Side-chain swaps in a minibinder against a ChrR-like cupin

The target was a ChrR-like cupin domain-containing protein from Pseudomonadota.

Target sequence: MKPALIEKIVDFGALDWEHPPHFDEGIDQVVLVDTLDEHAKRGMRTRIVRFAPGRGTLVPFVHDYHEEVYLITGDQSRYDVGSQVRFETYQPGSYFVRPAGTPHGPLCSDAGCLLLEIHYYGHREDAR

Starting minibinder sequence: MKTKAELKKEYDEKIQELIEEIKKTIEENKKLPKEERKKKAREALREFSDEFVDIFYEYPGFESSEEQMDELRELFKKLLALVNN

In silico complex, binder last:
Amino acid sequence: MKPALIEKIVDFGALDWEHPPHFDEGIDQVVLVDTLDEHAKRGMRTRIVRFAPGRGTLVPFVHDYHEEVYLITGDQSRYDVGSQVRFETYQPGSYFVRPAGTPHGPLCSDAGCLLLEIHYYGHREDAR
Amino acid sequence: MKTKAELKKEYDEKIQELIEEIKKTIEENKKLPKEERKKKAREALREFSDEFVDIFYEYPGFESSEEQMDELRELFKKLLALVNN
């Protein structure tokens, strides 16, 4: 399936934000490109993720696709959910690449943030 | 050698064991005096988060289903409620 044509995004606040049922409260997304097929282990997805101020995830994540993340605005921290201690905080312009199978999070944002996320399966051999 | 299907089964069993352990800890913590309950719940949140991560390192290339993640998230919310009450 081919993605739709998107040439530019001017106003992040005007995007068609959605809150998937499996997302933590206060965390929303806009899917820009989605050809990701988790069953076939093929394709890619590009999305924008938004954390409302003071919100975060509760459980660490891992997934079998590669993930690249760019922090567009705001802040994001690795933190201890129970104590609320932030032990690593990122600023806009931060970039991460997480190879498949790399555990990460939980993550929170004090001021709120916008993230560009790119998910993809690499050159996996045909699983037949 | 173990097949991918056999390893997936082991992974899912480990996740289910973690889920059951969290459930038991929640019920045990509810019986504690308030300040002890808060302390134990904070410790449990960190310990179960670490245990969950350890399973991924033991079983590289596997991940939990959305349903499993939803259940874990709800259990972590219950633990956090014990911290905050």

All structures and binding effects described here were computed, not measured.

The Arg73Thr variant was predicted to bind more weakly than the starting design, which remained the incumbent, or best design so far. Arg73, in the binder's third helix, had rested against target Asp24. Threonine only grazed target Val59, and was probably too short to replace it.

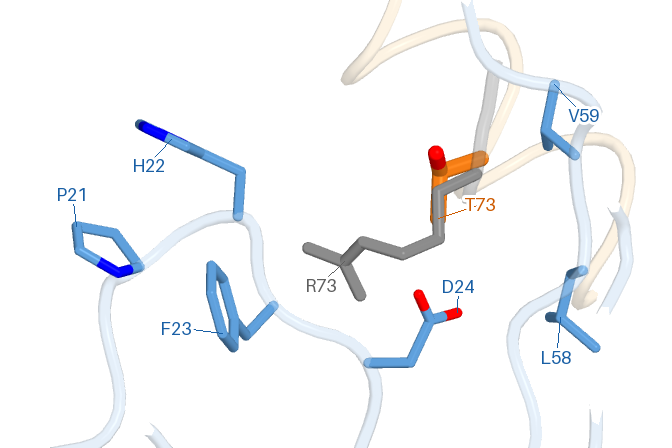
Arg73Thr, with the old side chain gray, the new one orange and target residues blue, including His22, Asp24 and Val59. Only one of the repeated predictions is pictured each time, with dashes for its possible hydrogen bonds; the text follows the consensus of the predictions, so the two can differ.

Carrying Phe62Tyr, the binder was expected to attach about as firmly, and the swap was not kept. Either ring at this loop position merely brushed target Val62, so the hydroxyl apparently had little to engage.

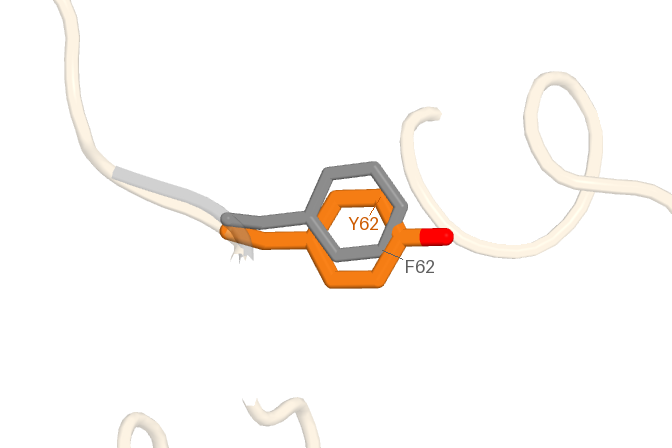
Phe62Tyr, with no target residue near enough to be drawn.

Arg73Gln was a predicted regression from the incumbent. Glutamine skimmed target His22, Asp24, Leu58 and Val59 without settling against any. Though polar, it lacks the reach and positive charge that presumably suited arginine to the aspartate.

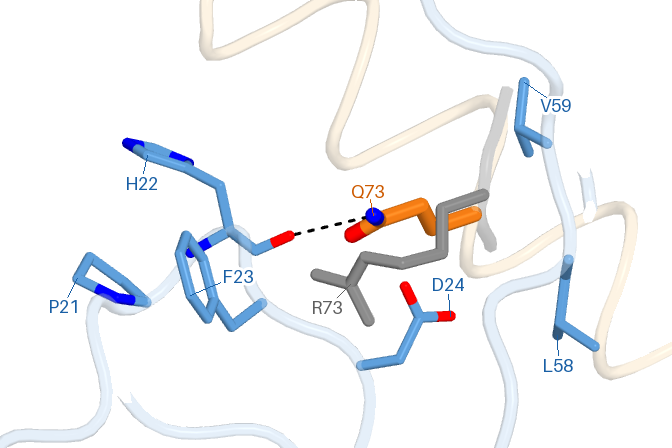
Arg73Gln beside target His22, Asp24, Leu58 and Val59.

Modeling suggested that, upon Tyr57Glu, the binder lost affinity. The tyrosine, in the second helix, had lain against target Pro103, which glutamate scarcely reached. Aromatic faces pair well with proline rings, and losing that pairing may have been the cost.

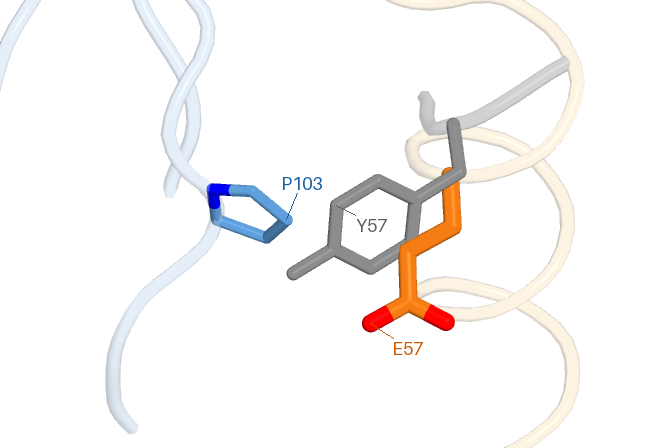
Tyr57Glu beside target Pro103.

As a variant of the incumbent, Arg73Pro was a weaker predicted binder. Proline met target Val59 instead of Asp24, while binder Glu66 lost its hydrogen bond to target His22. Besides removing arginine's length and charge, proline may have distorted the helix.

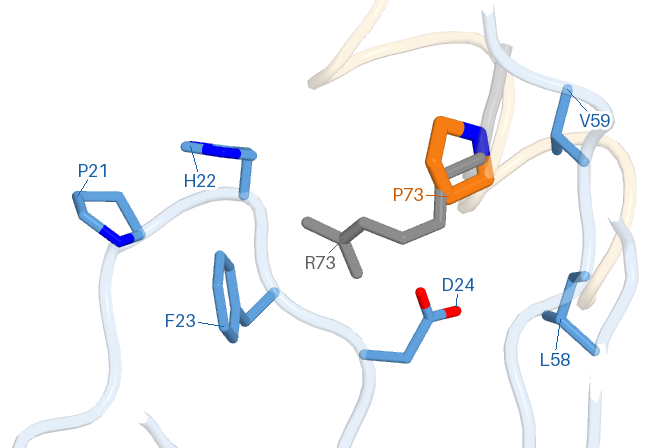
Arg73Pro near target His22, Asp24 and Val59.

With Leu80Tyr, the binder was expected to attach far less firmly. The third-helix leucine had touched target Val81, and tyrosine reached Leu58 as well. However, binder Glu66 and Asp70 lost their packing against target His22, and binder Met69 left target Val59. The bulkier ring plausibly shifted the helix.

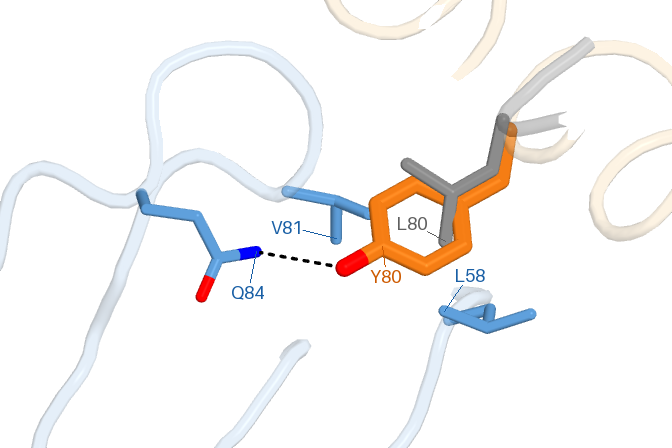
Leu80Tyr among target Leu58, Val81 and Gln84.

Arg46Tyr/Phe56Ser/Met69Ala/Asp70Gln was a large computed regression. In the incumbent, Phe56 had covered target Val62 and Pro103, Met69 had met target Val59, and Asp70 had hydrogen-bonded to target His22, whereas Arg46 only skirted target Asp80. The variant could not be placed reliably on the target. Lost nonpolar surface was a possible cause, but no swap could be singled out.

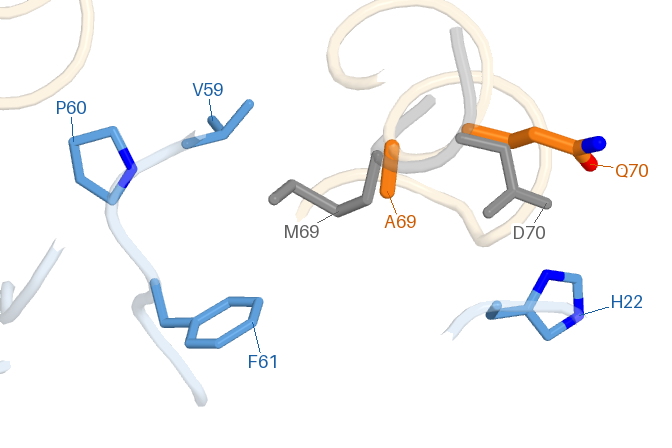
Met69Ala and Asp70Gln, laid onto the earlier design's pose, near target His22, Val59, Pro60 and Phe61.

Upon Arg42Lys/Leu45Tyr/Phe52Thr/Phe76Arg, modeling indicated a large loss of affinity. Binder Arg42 and Leu45 had sat by target Gly82, while the two phenylalanines together covered target Leu58, Val59 and Pro60. Polar replacements would suit that nonpolar stretch poorly, although the binding geometry was too uncertain to show new contacts, and the swaps were not separated.

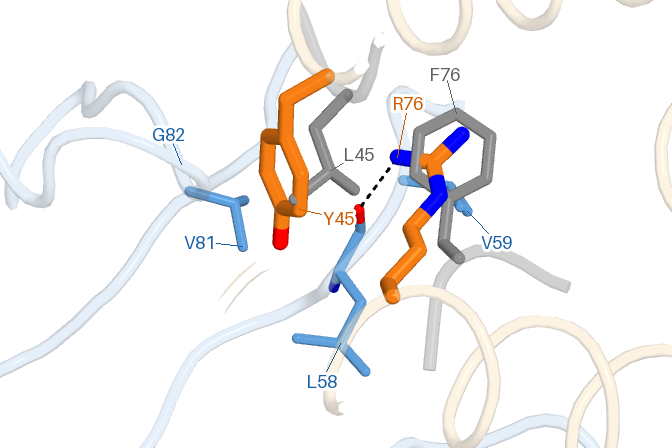
Phe76Arg and Leu45Tyr with target Leu58, Val59, Val81 and Gly82.

The Tyr57Trp variant was predicted to be about as effective a binder as the incumbent, still the starting design. Tryptophan lay against target Pro103 as tyrosine had, suggesting that the smaller ring already sufficed.

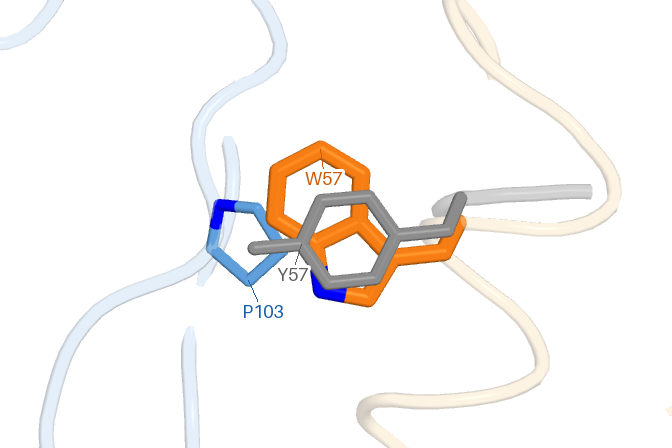
Tyr57Trp beside target Pro103.

Carrying Glu66Gly, the binder was expected to attach more firmly, and it became the incumbent. Glutamate, early in the third helix, had packed against and hydrogen-bonded to target His22; glycine bonded to it through the backbone. Binder Arg73 gained a salt bridge with target Asp24 and a hydrogen bond to the target's His22 backbone. That hydrogen bond had also appeared in unimproved variants, so the salt bridge, or the removal of negative charge near an acidic target loop, seemed the likelier explanation.

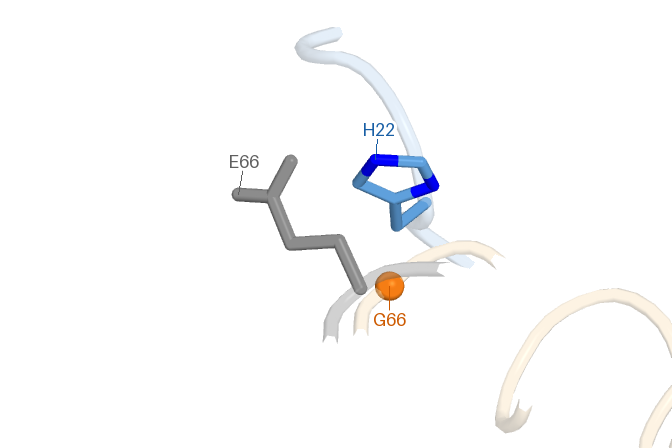
Glu66Gly beside target His22.

Phe76Ile was a predicted step back from the new incumbent. The third-helix ring had covered target Leu58 and Val59, which isoleucine only grazed. Binder Ser49 and Leu72 also lost their respective contacts with target Pro60 and Val59. A short, branched side chain seemed to fit poorly despite being nonpolar.

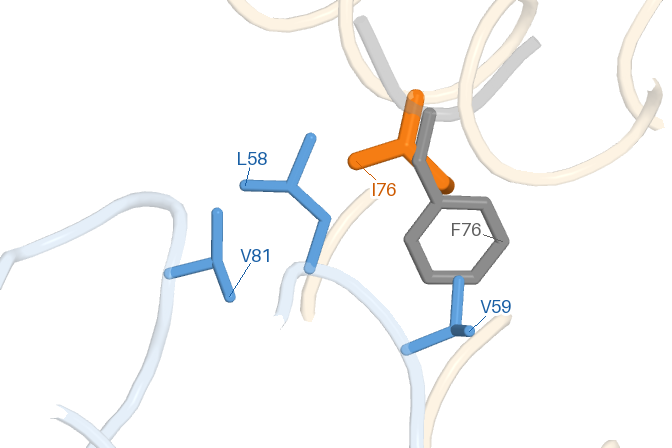
Phe76Ile among target Leu58, Val59 and Val81.

Modeling suggested that, upon Ser64Leu, the binder gained affinity, and the swap was carried forward. The loop serine had made no lasting target contact, whereas leucine lightly touched target Val59 and Pro60. Binder Phe56 spread onto target Pro60 and Phe61, while binder Phe52 withdrew from target Val59 and Pro60. The gain may have reflected added nonpolar cover and this repacking together.

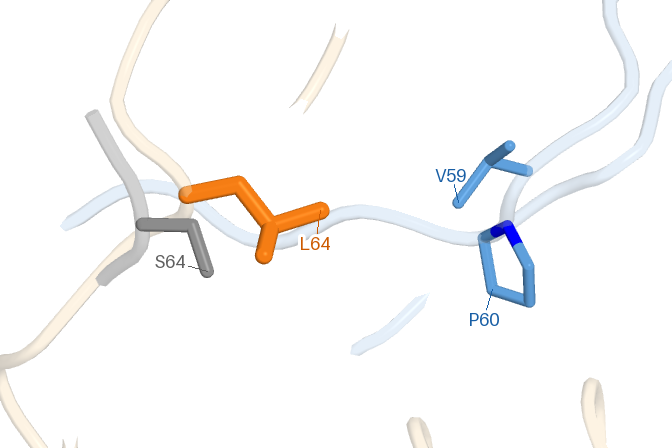
Ser64Leu near target Val59 and Pro60.

As a variant of this incumbent, Tyr57Glu was a roughly equal predicted binder and was not adopted. This time glutamate preserved the tyrosine's packing against target Pro103, which might explain why a swap that had been costly earlier was now tolerated.

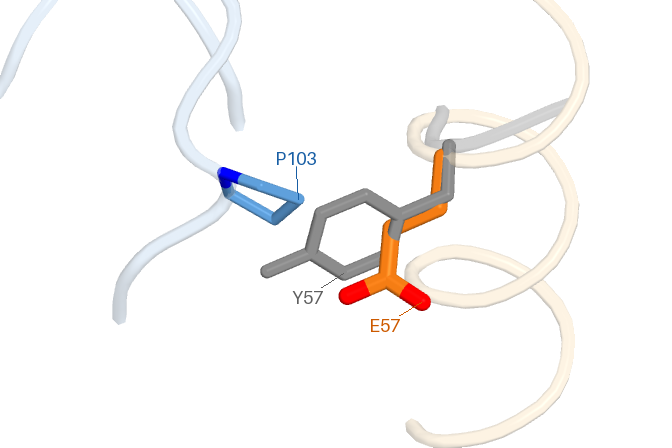
Tyr57Glu with target Pro103.

With Phe52Leu/Phe56Tyr/Gly66Asn/Phe76Tyr, the binder was expected to hold on more firmly, and it became the incumbent. In the second helix, Tyr56 kept the ring's contacts with target Pro60, Phe61, Val62 and Pro103 and added a hydrogen bond to the Pro60 backbone. Leu52 brushed target Val59 and Pro60, where phenylalanine had lost steady contact. Asn66 packed against target His22 in place of glycine's hydrogen bond, and Tyr76 still covered target Leu58 and Val59. The new hydrogen bond was a plausible contributor, but the gain belonged to the group.

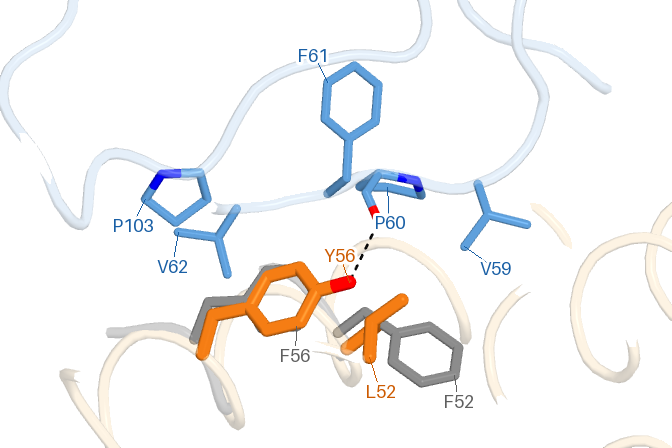
Phe56Tyr and Phe52Leu with target Val59, Pro60, Phe61, Val62 and Pro103.

Glu63Leu brought essentially no predicted change, and the incumbent stood. The loop glutamate had packed against target Val62 and His63, close to the like charges of target Glu38 and Asp64. Leucine removed that apparent repulsion and extended the packing to Asp64. The contacts did not explain the lack of benefit.

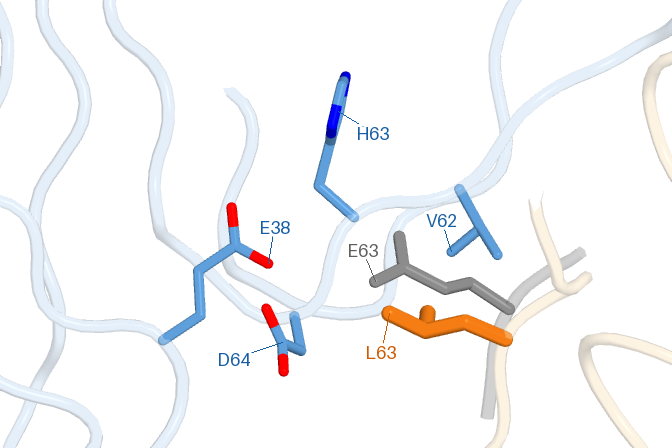
Glu63Leu among target Glu38, Val62, His63 and Asp64.

Upon Tyr76Met, the binder roughly retained its modeled affinity, and tyrosine was kept. Methionine touched target Leu58 and Val59 more lightly than the ring had. New packing of binder Leu52 on target Pro60 and of binder Lys77 on target Leu58 may have compensated, and flexible methionine perhaps fitted where branched isoleucine had not.

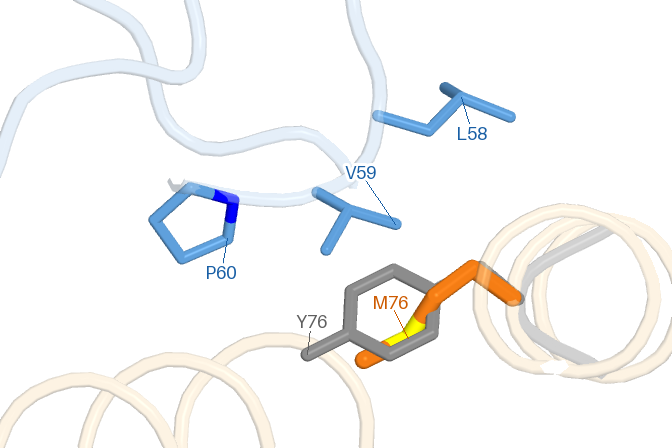
Tyr76Met beside target Leu58, Val59 and Pro60.

The Arg42Lys/Arg46Lys/Ser49Glu/Tyr56Phe variant was predicted to be a weaker binder and was set aside. These second-helix positions kept their target neighbors, but Phe56 could not hydrogen-bond to the backbone of target Pro60. That fitted a role for the hydroxyl without isolating it, since Glu49 also placed a charge against the same proline and both arginines had changed.

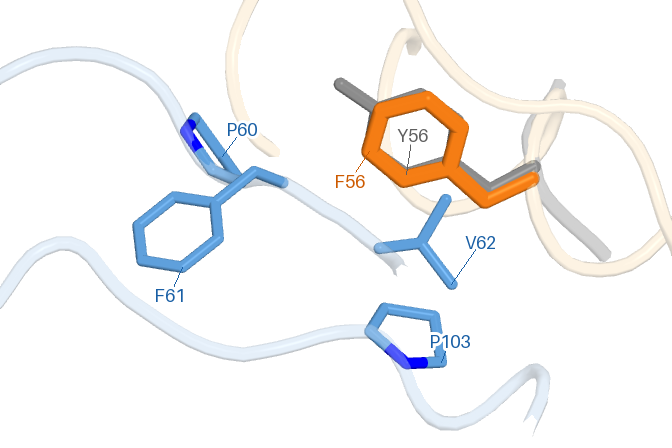
Tyr56Phe with target Pro60, Phe61, Val62 and Pro103.

The best design overall differed from the start by Phe52Leu/Phe56Tyr/Ser64Leu/Glu66Asn/Phe76Tyr. It was predicted to bind far better, through a confidently modeled interface.

Final sequence: MKTKAELKKEYDEKIQELIEEIKKTIEENKKLPKEERKKKAREALREFSDELVDIYYEYPGFELSNEQMDELRELYKKLLALVNN

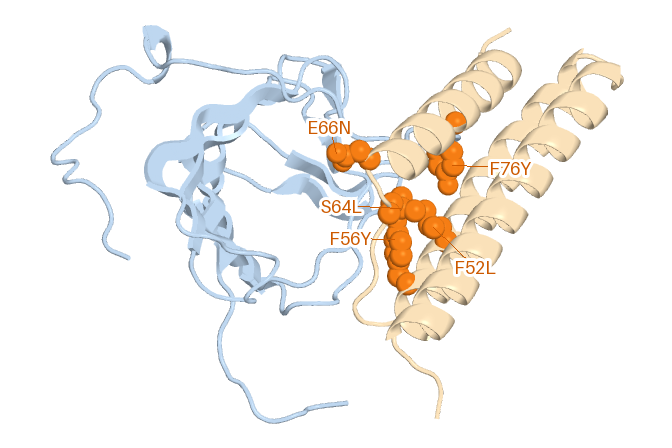
The final complex, with the target pale blue, the binder pale orange and side chains that differ from the start as orange spheres.

The predictions favored a binder that covered the target's nonpolar loop residues and added a few well-placed polar contacts. At binder position 56, the best design used tyrosine to span target Pro60 to Val62 and Pro103 while bonding to the backbone. Position 76 took an aromatic ring or methionine over target Leu58 and Val59, with leucine preferred at binder positions 64 and 80. Arginine at 73, facing target Asp24, outperformed every replacement tried. Designs with glycine or asparagine at 66, beside target His22, fared better than those with glutamate, and an aromatic residue at 57 was the safer partner for target Pro103, though not always needed.

The predictions disfavored shorter, neutral side chains at binder position 73, isoleucine at 76, the bulk of tyrosine at 80, and groups of swaps that traded the central aromatic rings for small or charged side chains.